# A helical minibinder for a Hymenobacter GIY-YIG protein

The target is a GIY-YIG domain-containing protein from Hymenobacter. All structures and binding effects described here are inferred by computation, not observed.

Target sequence: MNPVFDQRVARLPGYLAQLIAQVPHTRLTLGQDLPAAGVYAFYEHGRAQYVGRTGRLRQRLLEHSGNSSSHYSASFAFLLVREAAQGLAIDMARLRHALQRCPLFGPLFTVAKARVAGMEIRWIAVPDDVEQALFEVYAALALNTPHNHFKPS

Starting design: DDDDDDEEEAEYQLKTMLKAIKELEEAIAEMRRKGGNPEIDSPRFRLYLRLLKILNERAKADKRFLR

Predicted complex (target, then binder):
Amino acid sequence: MNPVFDQRVARLPGYLAQLIAQVPHTRLTLGQDLPAAGVYAFYEHGRAQYVGRTGRLRQRLLEHSGNSSSHYSASFAFLLVREAAQGLAIDMARLRHALQRCPLFGPLFTVAKARVAGMEIRWIAVPDDVEQALFEVYAALALNTPHNHFKPS
Amino acid sequence: DDDDDDEEEAEYQLKTMLKAIKELEEAIAEMRRKGGNPEIDSPRFRLYLRLLKILNERAKADKRFLR
Repeated sequence: MNPVFDQRVARLPGYLAQLIAQVPHTRLTLGQDLPAAGVYAFYEHGRAQYVGRTGRLRQRLLEHSGNSSSHYSASFAFLLVREAAQGLAIDMARLRHALQRCPLFGPLFTVAKARVAGMEIRWIAVPDDVEQALFEVYAALALNTPHNHFKPS
Repeated sequence: DDDDDDEEEAEYQLKTMLKAIKELEEAIAEMRRKGGNPEIDSPRFRLYLRLLKILNERAKADKRFLR
């Protein structure tokens, strides 16, 4: 019997209901009083696109589309670049490996960050770090988000 | 400095993921100790094995970014 883990799993549908019920924001309407640790979702045209988690919610949400953000910190925008490169039949391993040598990366990344900057954002507080990690996976699967990849390319 | 923030976030992601993996591994081990063949007889056990695979694959990706 492991009731602690089973109880964590049992809470996940309730977290999802809370996330879905949130009033959406944009990067411009976040304010200053966000919880520190939580799970967030980017929405575009009413559909959940990407779920993430963090211990520093406000800063993380801004990093996803900041002008100076690297492809490590703007990680959702980077996934959008990889998908665009796939649609153009560009070798994704070569694109990541040769970032300075690919003239299309810069423009594609700028466009991807702008796209993320225009998305709506919902979040909930999840201070327990194990439940936060579990809920990120659960929410991405339950919302069928197109951009949550668990394996690097 | 943005590089320091990236490293701190990556460390946070990996540490918390490894903690979740450890708790899941303990839950799986407890199910195995109860006897029988839980791989065949328990939908929850099969779900937890699938979840463990997902979390391990995510942890591999997180470790790569910390290097």

The 67-residue binder engages the target with two helices. Helix 1 runs from target S70 and R56, past R53 and V130, to F5. Helix 3 lies alongside, reaching target F5, V9 and F150. Each mutant is made from the current lead, initially this design, and compared with it. Residues belong to the binder unless labelled as the target's.

## 1. D2A, L24I, I54R

D2 grazes target S68, L24 rests on target F5, and I54 skims target V137, L141 and F150. The mutant is predicted to be deleterious. I24 keeps its partner and R54 lies against target V137 and L141, but A20 loses target V130. Placing a charge on a hydrophobic patch may be costly.

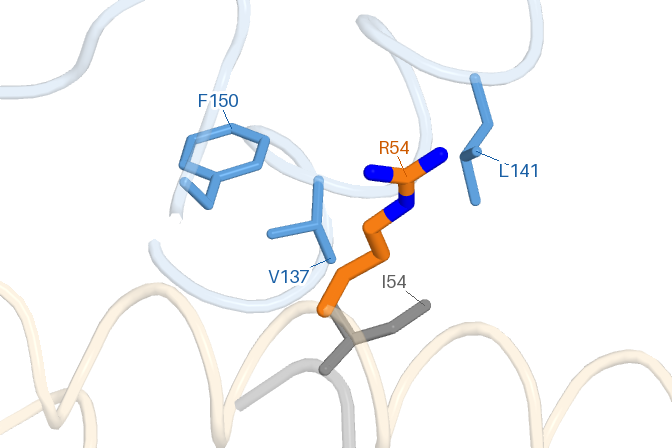
I54R beside target V137, L141 and F150, with the old side chain gray, the new one orange and target residues blue. Throughout, dashed lines are the polar contacts of just the one model drawn; a bond that most other predictions lack is treated as absent in the text.

## 2. T16G, M17Y, K53R, F65Y

T16 hydrogen-bonds to target R53, M17 brushes target R53 and A133, K53 has no stable partner, and F65 meets target Y72 and R96. Together the substitutions are predicted to be beneficial, and this mutant becomes the lead. G16 gives up the hydrogen bond, but Y17 lies against target R53 and A133 and bonds to target E136. Binder R53 reaches target P152, and Y65 keeps target Y72. Tyrosine's broad ring and polar tip plausibly suit the mixed surface at position 17, though no substitution is tested alone.

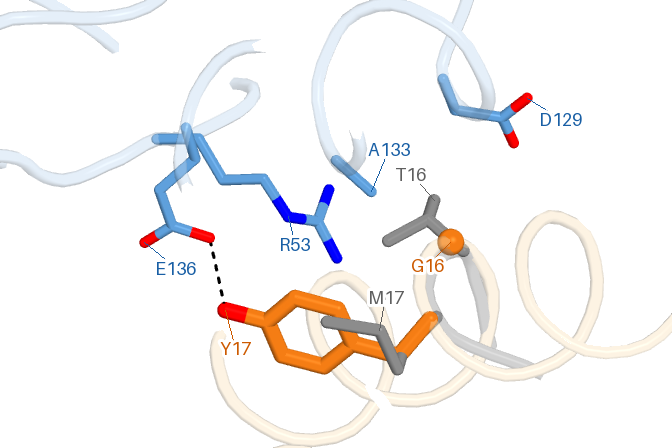
T16G and M17Y near target R53, D129, A133 and E136.

## 3. E23K, Y48F, L55A, R58P

E23 forms a salt bridge with target R8, and Y48 covers target F5 and V9 while hydrogen-bonding to target D6. L55 touches target A133 and V137, and R58 target F150. The predicted effect is strongly deleterious, with no reliable binding mode found. Charge reversal, a missing hydroxyl, reduced hydrophobic bulk and a proline within a helix could each contribute.

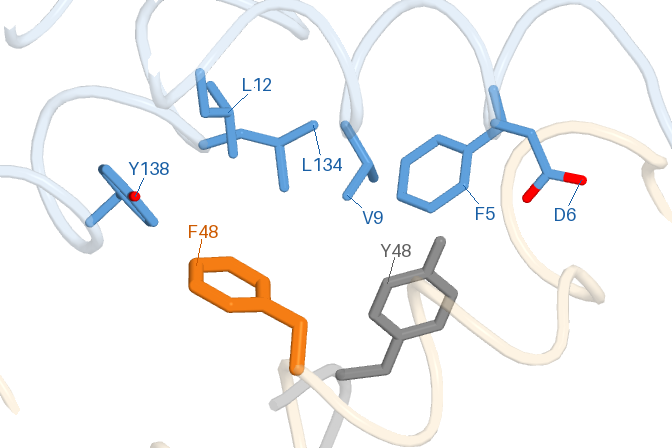
Y48F among target F5, D6, V9, L12, L134 and Y138.

## 4. A20S, L24W, I54V

A20 sits against target V130, L24 against target F5, and I54 against target V137, L141 and F150. This mutant is predicted to be strongly deleterious. S20 bonds to the backbone of target V130 and W24 adds target V9 and L134, while V54 loses target L141. Y48 loses target F5 and D6, suggesting that the large indole crowds it aside.

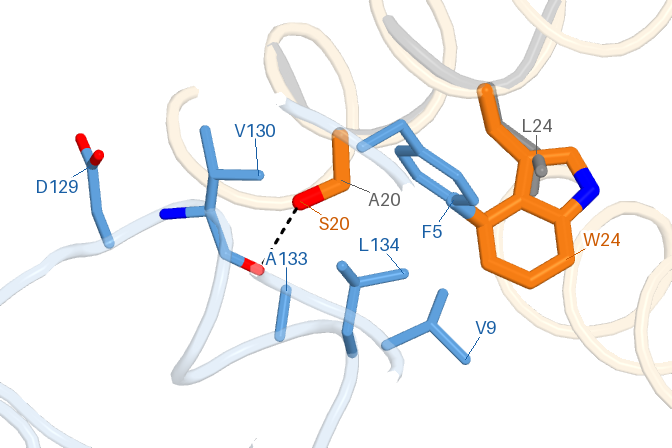
A20S and L24W with target F5, V9, V130 and L134.

## 5. E9V, K19E, R50E, R53F

E9 bridges to target R56 and R60, and K19 to target D129. R50 touches target L141, and R53 target P152. The combination is predicted to be neutral. V9 retains nonpolar contact with target R60 and Y72, E19 faces a like charge, E50 pairs with target K151, and F53 keeps its partner. The lost salt bridges may be worth little, or may be offset by the new one.

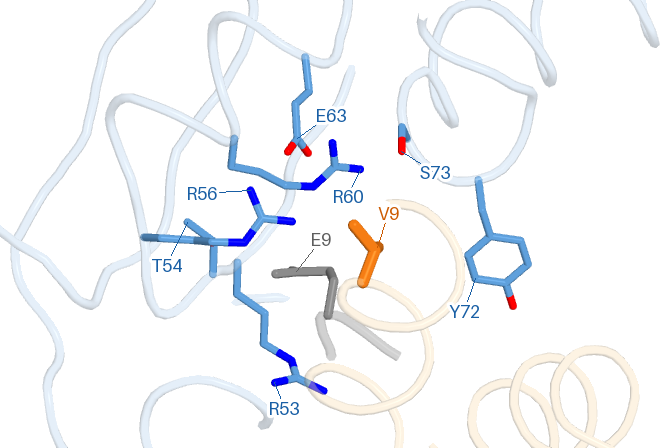
E9V beside target T54, R56, R60 and Y72.

## 6. E9R, Y17T, E23L, R50I

E9 and E23 pair with target arginines, Y17 bonds to target E136, and R50 meets target L141. Again the prediction is neutral. R9 approaches the like charge of target R60 but pairs with target E63, and T17 bonds to target R53. L23 keeps target F5 and V130, while I50 only grazes target L141. With both charges nearby, position 9 can apparently find a partner either way.

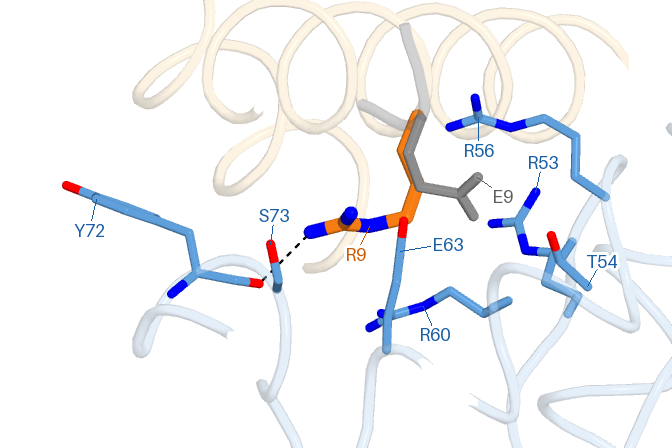
E9R among target R56, R60, E63 and Y72.

## 7. D6I, Q13D, E23M, R44T

D6 hydrogen-bonds to target S70 and S73, Q13 to the backbone of target R53, and E23 pairs with target R8. R44 brushes target D6. A strongly deleterious effect is predicted. I6, D13 and M23 shed those side-chain bonds, and T44 has no lasting contact. Position 23 lost its salt bridge in neutral mutant 6 too, so the other losses, or their sum, are likelier causes.

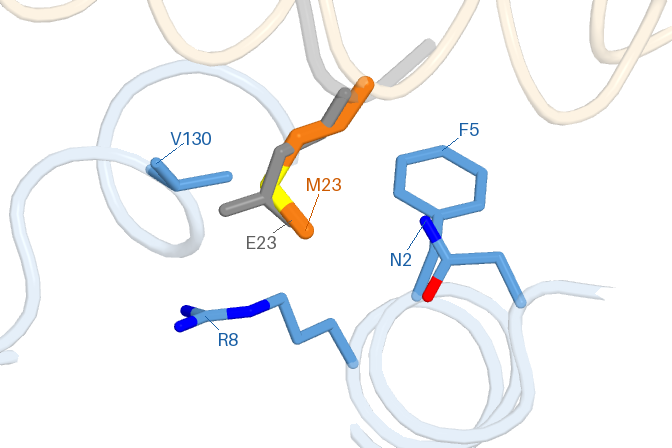
E23M near target N2, F5, R8 and V130.

## 8. D5R, E9Q, Q13L

D5 lies near the like charge of target E63, E9 bridges to target R56 and R60, and Q13 bonds to target R53. These substitutions are predicted to be neutral. R5 only skims target E63, Q9 bonds to target T54 and the backbone of target R53, and L13 still rests on that arginine. Q9 may supply the backbone bond that L13's side chain cannot.

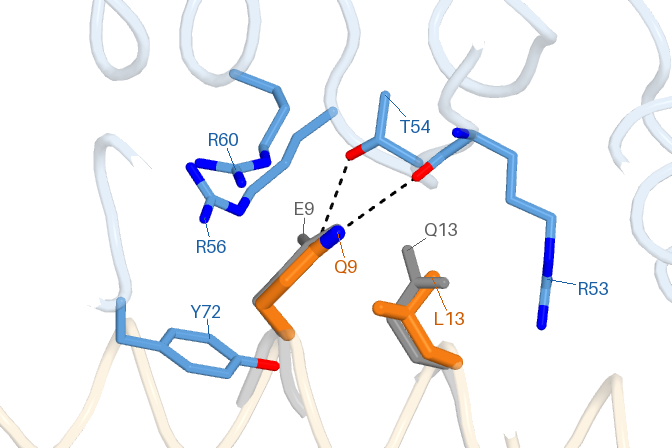
E9Q and Q13L with target R53, T54, R56, R60 and Y72.

## 9. A20V, A27S, Y48I

A20 contacts target V130, A27 target F5, and Y48 target F5, D6 and V9. The result is predicted to be deleterious. V20 keeps its partner, S27 loosens, and I48 retains only target F5. E23 also loses contact with target F5 and V130. Isoleucine probably cannot replace tyrosine's reach and hydroxyl.

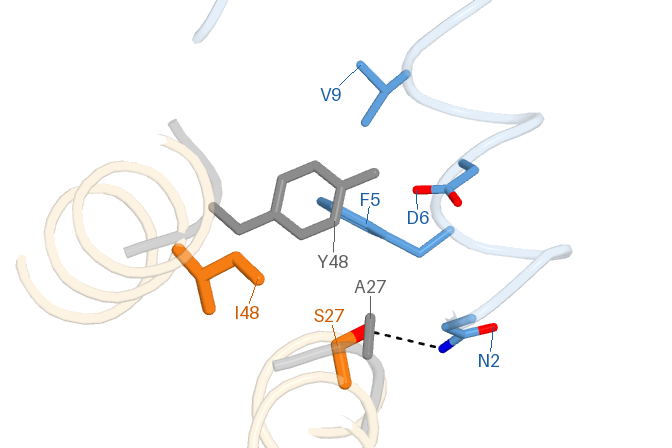
Y48I and A27S around target N2, F5, D6 and V9.

## 10. D5S, K34R, R53Y

D5 sits near target E63, K34 has no regular partner, and R53 touches target P152. The mutant is predicted to be neutral. S5 removes a repulsion and R34 reaches target M1, while Y53 loses contact. These peripheral changes seem either small or mutually cancelling.

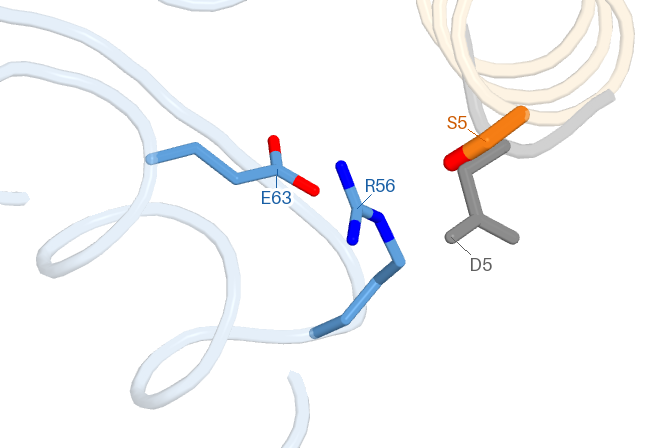
D5S beside target R56 and E63.

## 11. E9Q, E30D, Y48N, L55Q

E9 pairs with target R56 and R60, and E30 touches target M1. Y48 covers target F5 and V9, and L55 target A133 and V137. This set is predicted to be strongly deleterious. Q9 keeps a bond to target T54, D30 loosens, N48 abandons tyrosine's partners, and Q55 turns to target E136 and F150. Since E9Q appeared in a neutral mutant, the loss of hydrophobic cover at 48 and 55 is the likelier explanation.

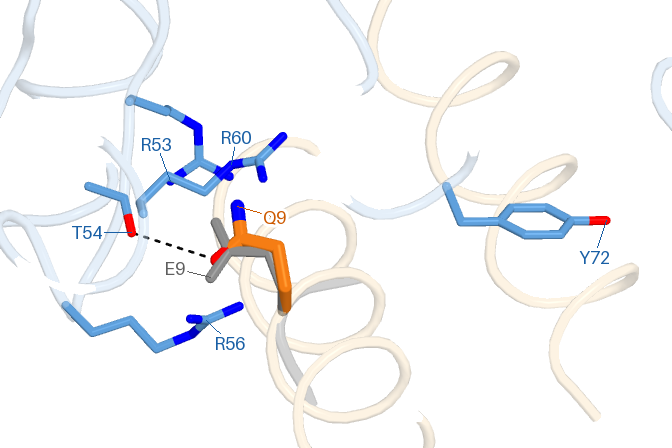
E9Q near target R53, T54, R56, R60 and Y72.

## 12. K34L, R50W, L55Q, R58M

K34 is unengaged, R50 touches target L141, L55 target A133 and V137, and R58 target F150. Once more the predicted effect is strongly deleterious. W50 spreads over target V137, L141 and F150, but the other new residues make no stable contact. The binder moves, and Y48 loses target D6 and V9. Added bulk at 50 and the missing leucine may together unseat helix 3.

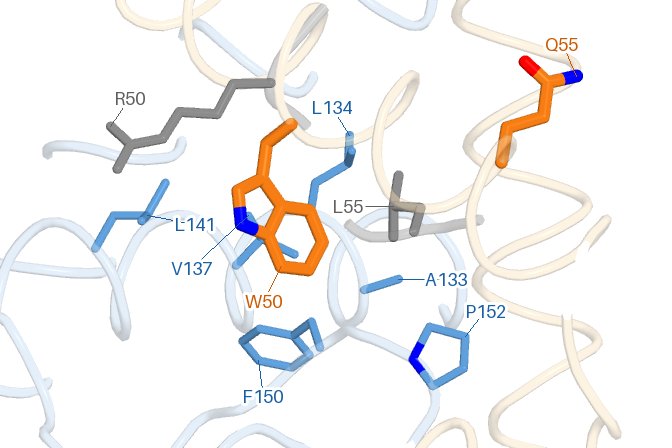
R50W and L55Q facing target A133, V137, L141 and F150.

## 13. D5R, R50T, R58Q

D5 faces target E63, R50 touches target L141, and R58 target F150. The mutant is predicted to be beneficial and becomes the lead. R5 forms a salt bridge with target E63, T50 bonds to the backbone of target P152, and Q58 keeps target F150. Binder R53 gains a bond to the backbone of target K151. D5R also occurred in neutral mutant 8, without this salt bridge, so its value may depend on context. The new hold on the target's tail could matter as well.

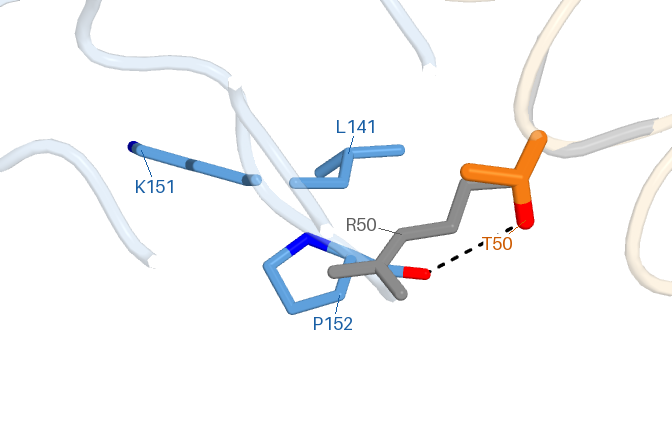
R50T near target L141, K151 and P152.

## 14. R5P, E23Y, E26D, Y65D

R5 pairs with target E63 and E23 with target R8. E26 is free, and Y65 rests on target Y72. The change is predicted to be deleterious. P5 and D26 have no partners, Y23 keeps only nonpolar contacts, and D65 pairs with target R96. E9 and A10 also lose target Y72, so a looser hold on that loop may be responsible.

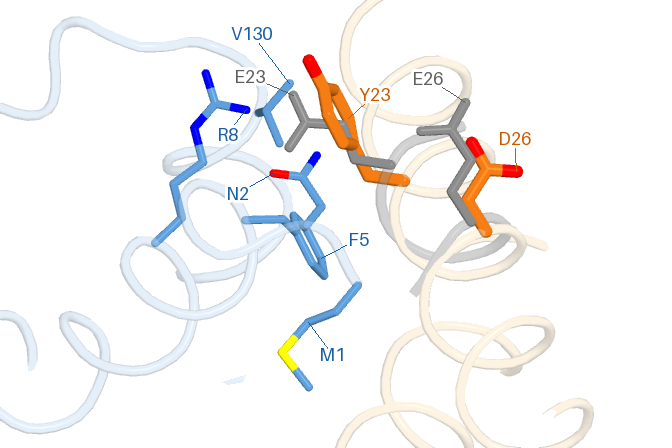
E23Y and E26D near target M1, N2, F5, R8 and V130.

## 15. A10M, Y17E, L55Q, D62V

A10 contacts target Y72, which D62 grazes. Y17 bonds to target E136, and L55 touches target A133 and V137. Here too the prediction is deleterious. M10 and V62 are disengaged, and E17 sits close to the like charge of target E136. Q55 keeps leucine's partners, but puts an amide on a nonpolar surface. That mismatch and the repulsion are both plausible costs.

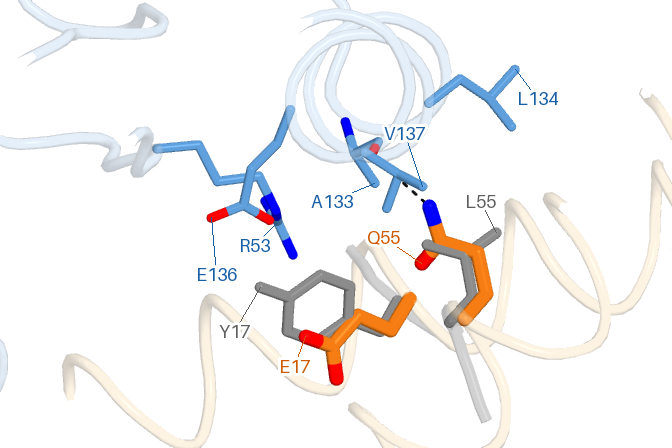
L55Q and Y17E with target R53, A133, E136 and V137.

## 16. Q13N, N37E, R44K

Q13 bonds to target R53, N37 is away from the interface, and R44 pairs with target D6. The mutant is predicted to be neutral. N13 keeps the main-chain bond to target R53 and adds a bond to target Y72. E37 stays unengaged and K44 preserves the salt bridge, so the chemistry changes little.

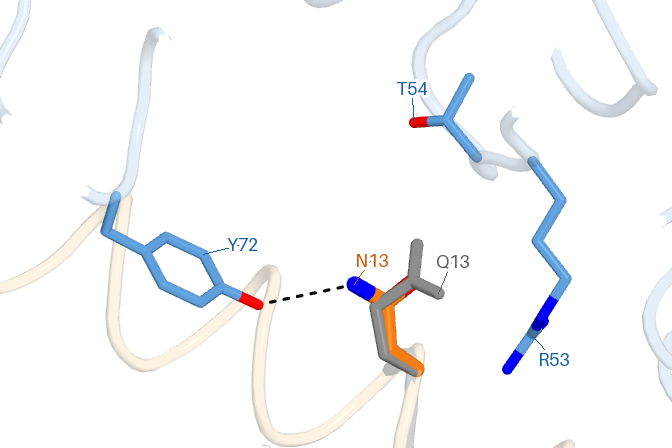
Q13N beside target R53, T54 and Y72.

## 17. Y12A, L24K, L47M

Y12 lies over target T54 and G55 and bonds to target Q132. L24 rests on target F5, and L47 brushes target V9. The substitutions are predicted to be strongly deleterious, and the binder cannot be placed with confidence. Removing the ring and putting a charge beside target F5 could weaken two separate anchors.

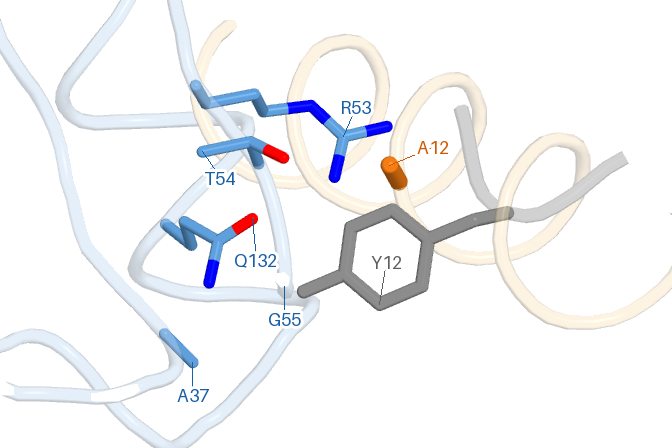
Y12A laid onto the lead's pose, with target A37, R53, T54, G55 and Q132.

## 18. Q13M, L14I, A27F, L55N

Q13 bonds to target R53, which L14 skims. A27 meets target F5, and L55 target A133 and V137. A deleterious effect is predicted. M13 stays against target R53, I14 disengages, F27 reaches target F5 and D6, and N55 makes only glancing contact. The binder settles differently, and D6 and E9 lose target Y72. Leucine was tolerated at 13, so bulk at 27 or polarity at 55 is the likelier cause.

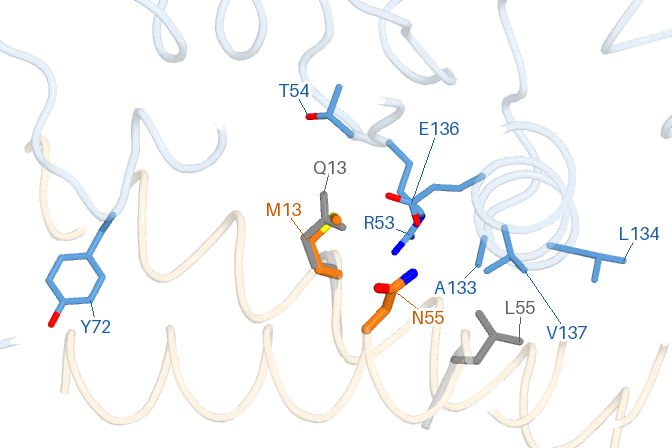
Q13M and L55N with target R53, Y72, A133 and V137.

## The final design and what the target favors

The best design is mutant 13, which carries T16G, M17Y, K53R and F65Y from mutant 2, plus D5R, R50T and R58Q. It is predicted to bind better than the start, with a confidently modelled interface.

Final design: DDDDRDEEEAEYQLKGYLKAIKELEEAIAEMRRKGGNPEIDSPRFRLYLTLLRILNEQAKADKRYLR

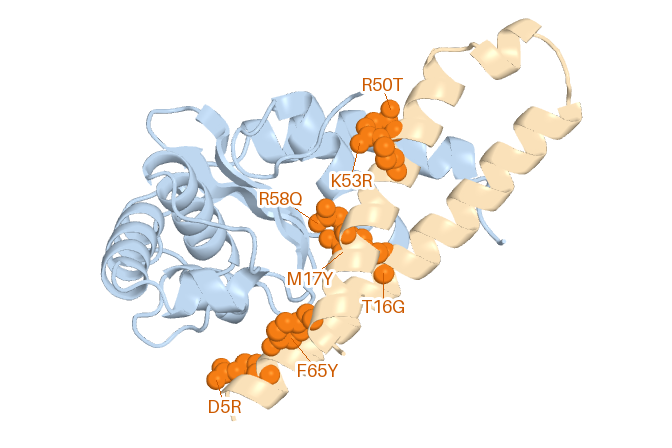
The final complex, with the target pale blue, the binder pale orange and side chains that differ from the start as orange spheres.

The predictions favor keeping the hydrophobic center intact, although every inference comes from grouped substitutions. Around target F5, V9 and V130, they favor Y48 with its hydroxyl toward target D6, leucine at 24, and alanines at 20 and 27. Along target A133, V137, L141 and F150, they favor aliphatic I54 and L55. Every mutant altering one of these positions is predicted to be deleterious. Y12, over target T54 and G55, also appears worth keeping.

At the rim, the best design uses R5 toward target E63, D6 toward target S70 and S73, Y17 toward target E136, and T50 toward the target's tail. Positions 9, 13 and 53 each tolerate several side chains. The predictions discourage charged or polar residues in the center, an acid facing target E136, prolines in the contact helices, and tryptophans that gain contacts at the expense of Y48.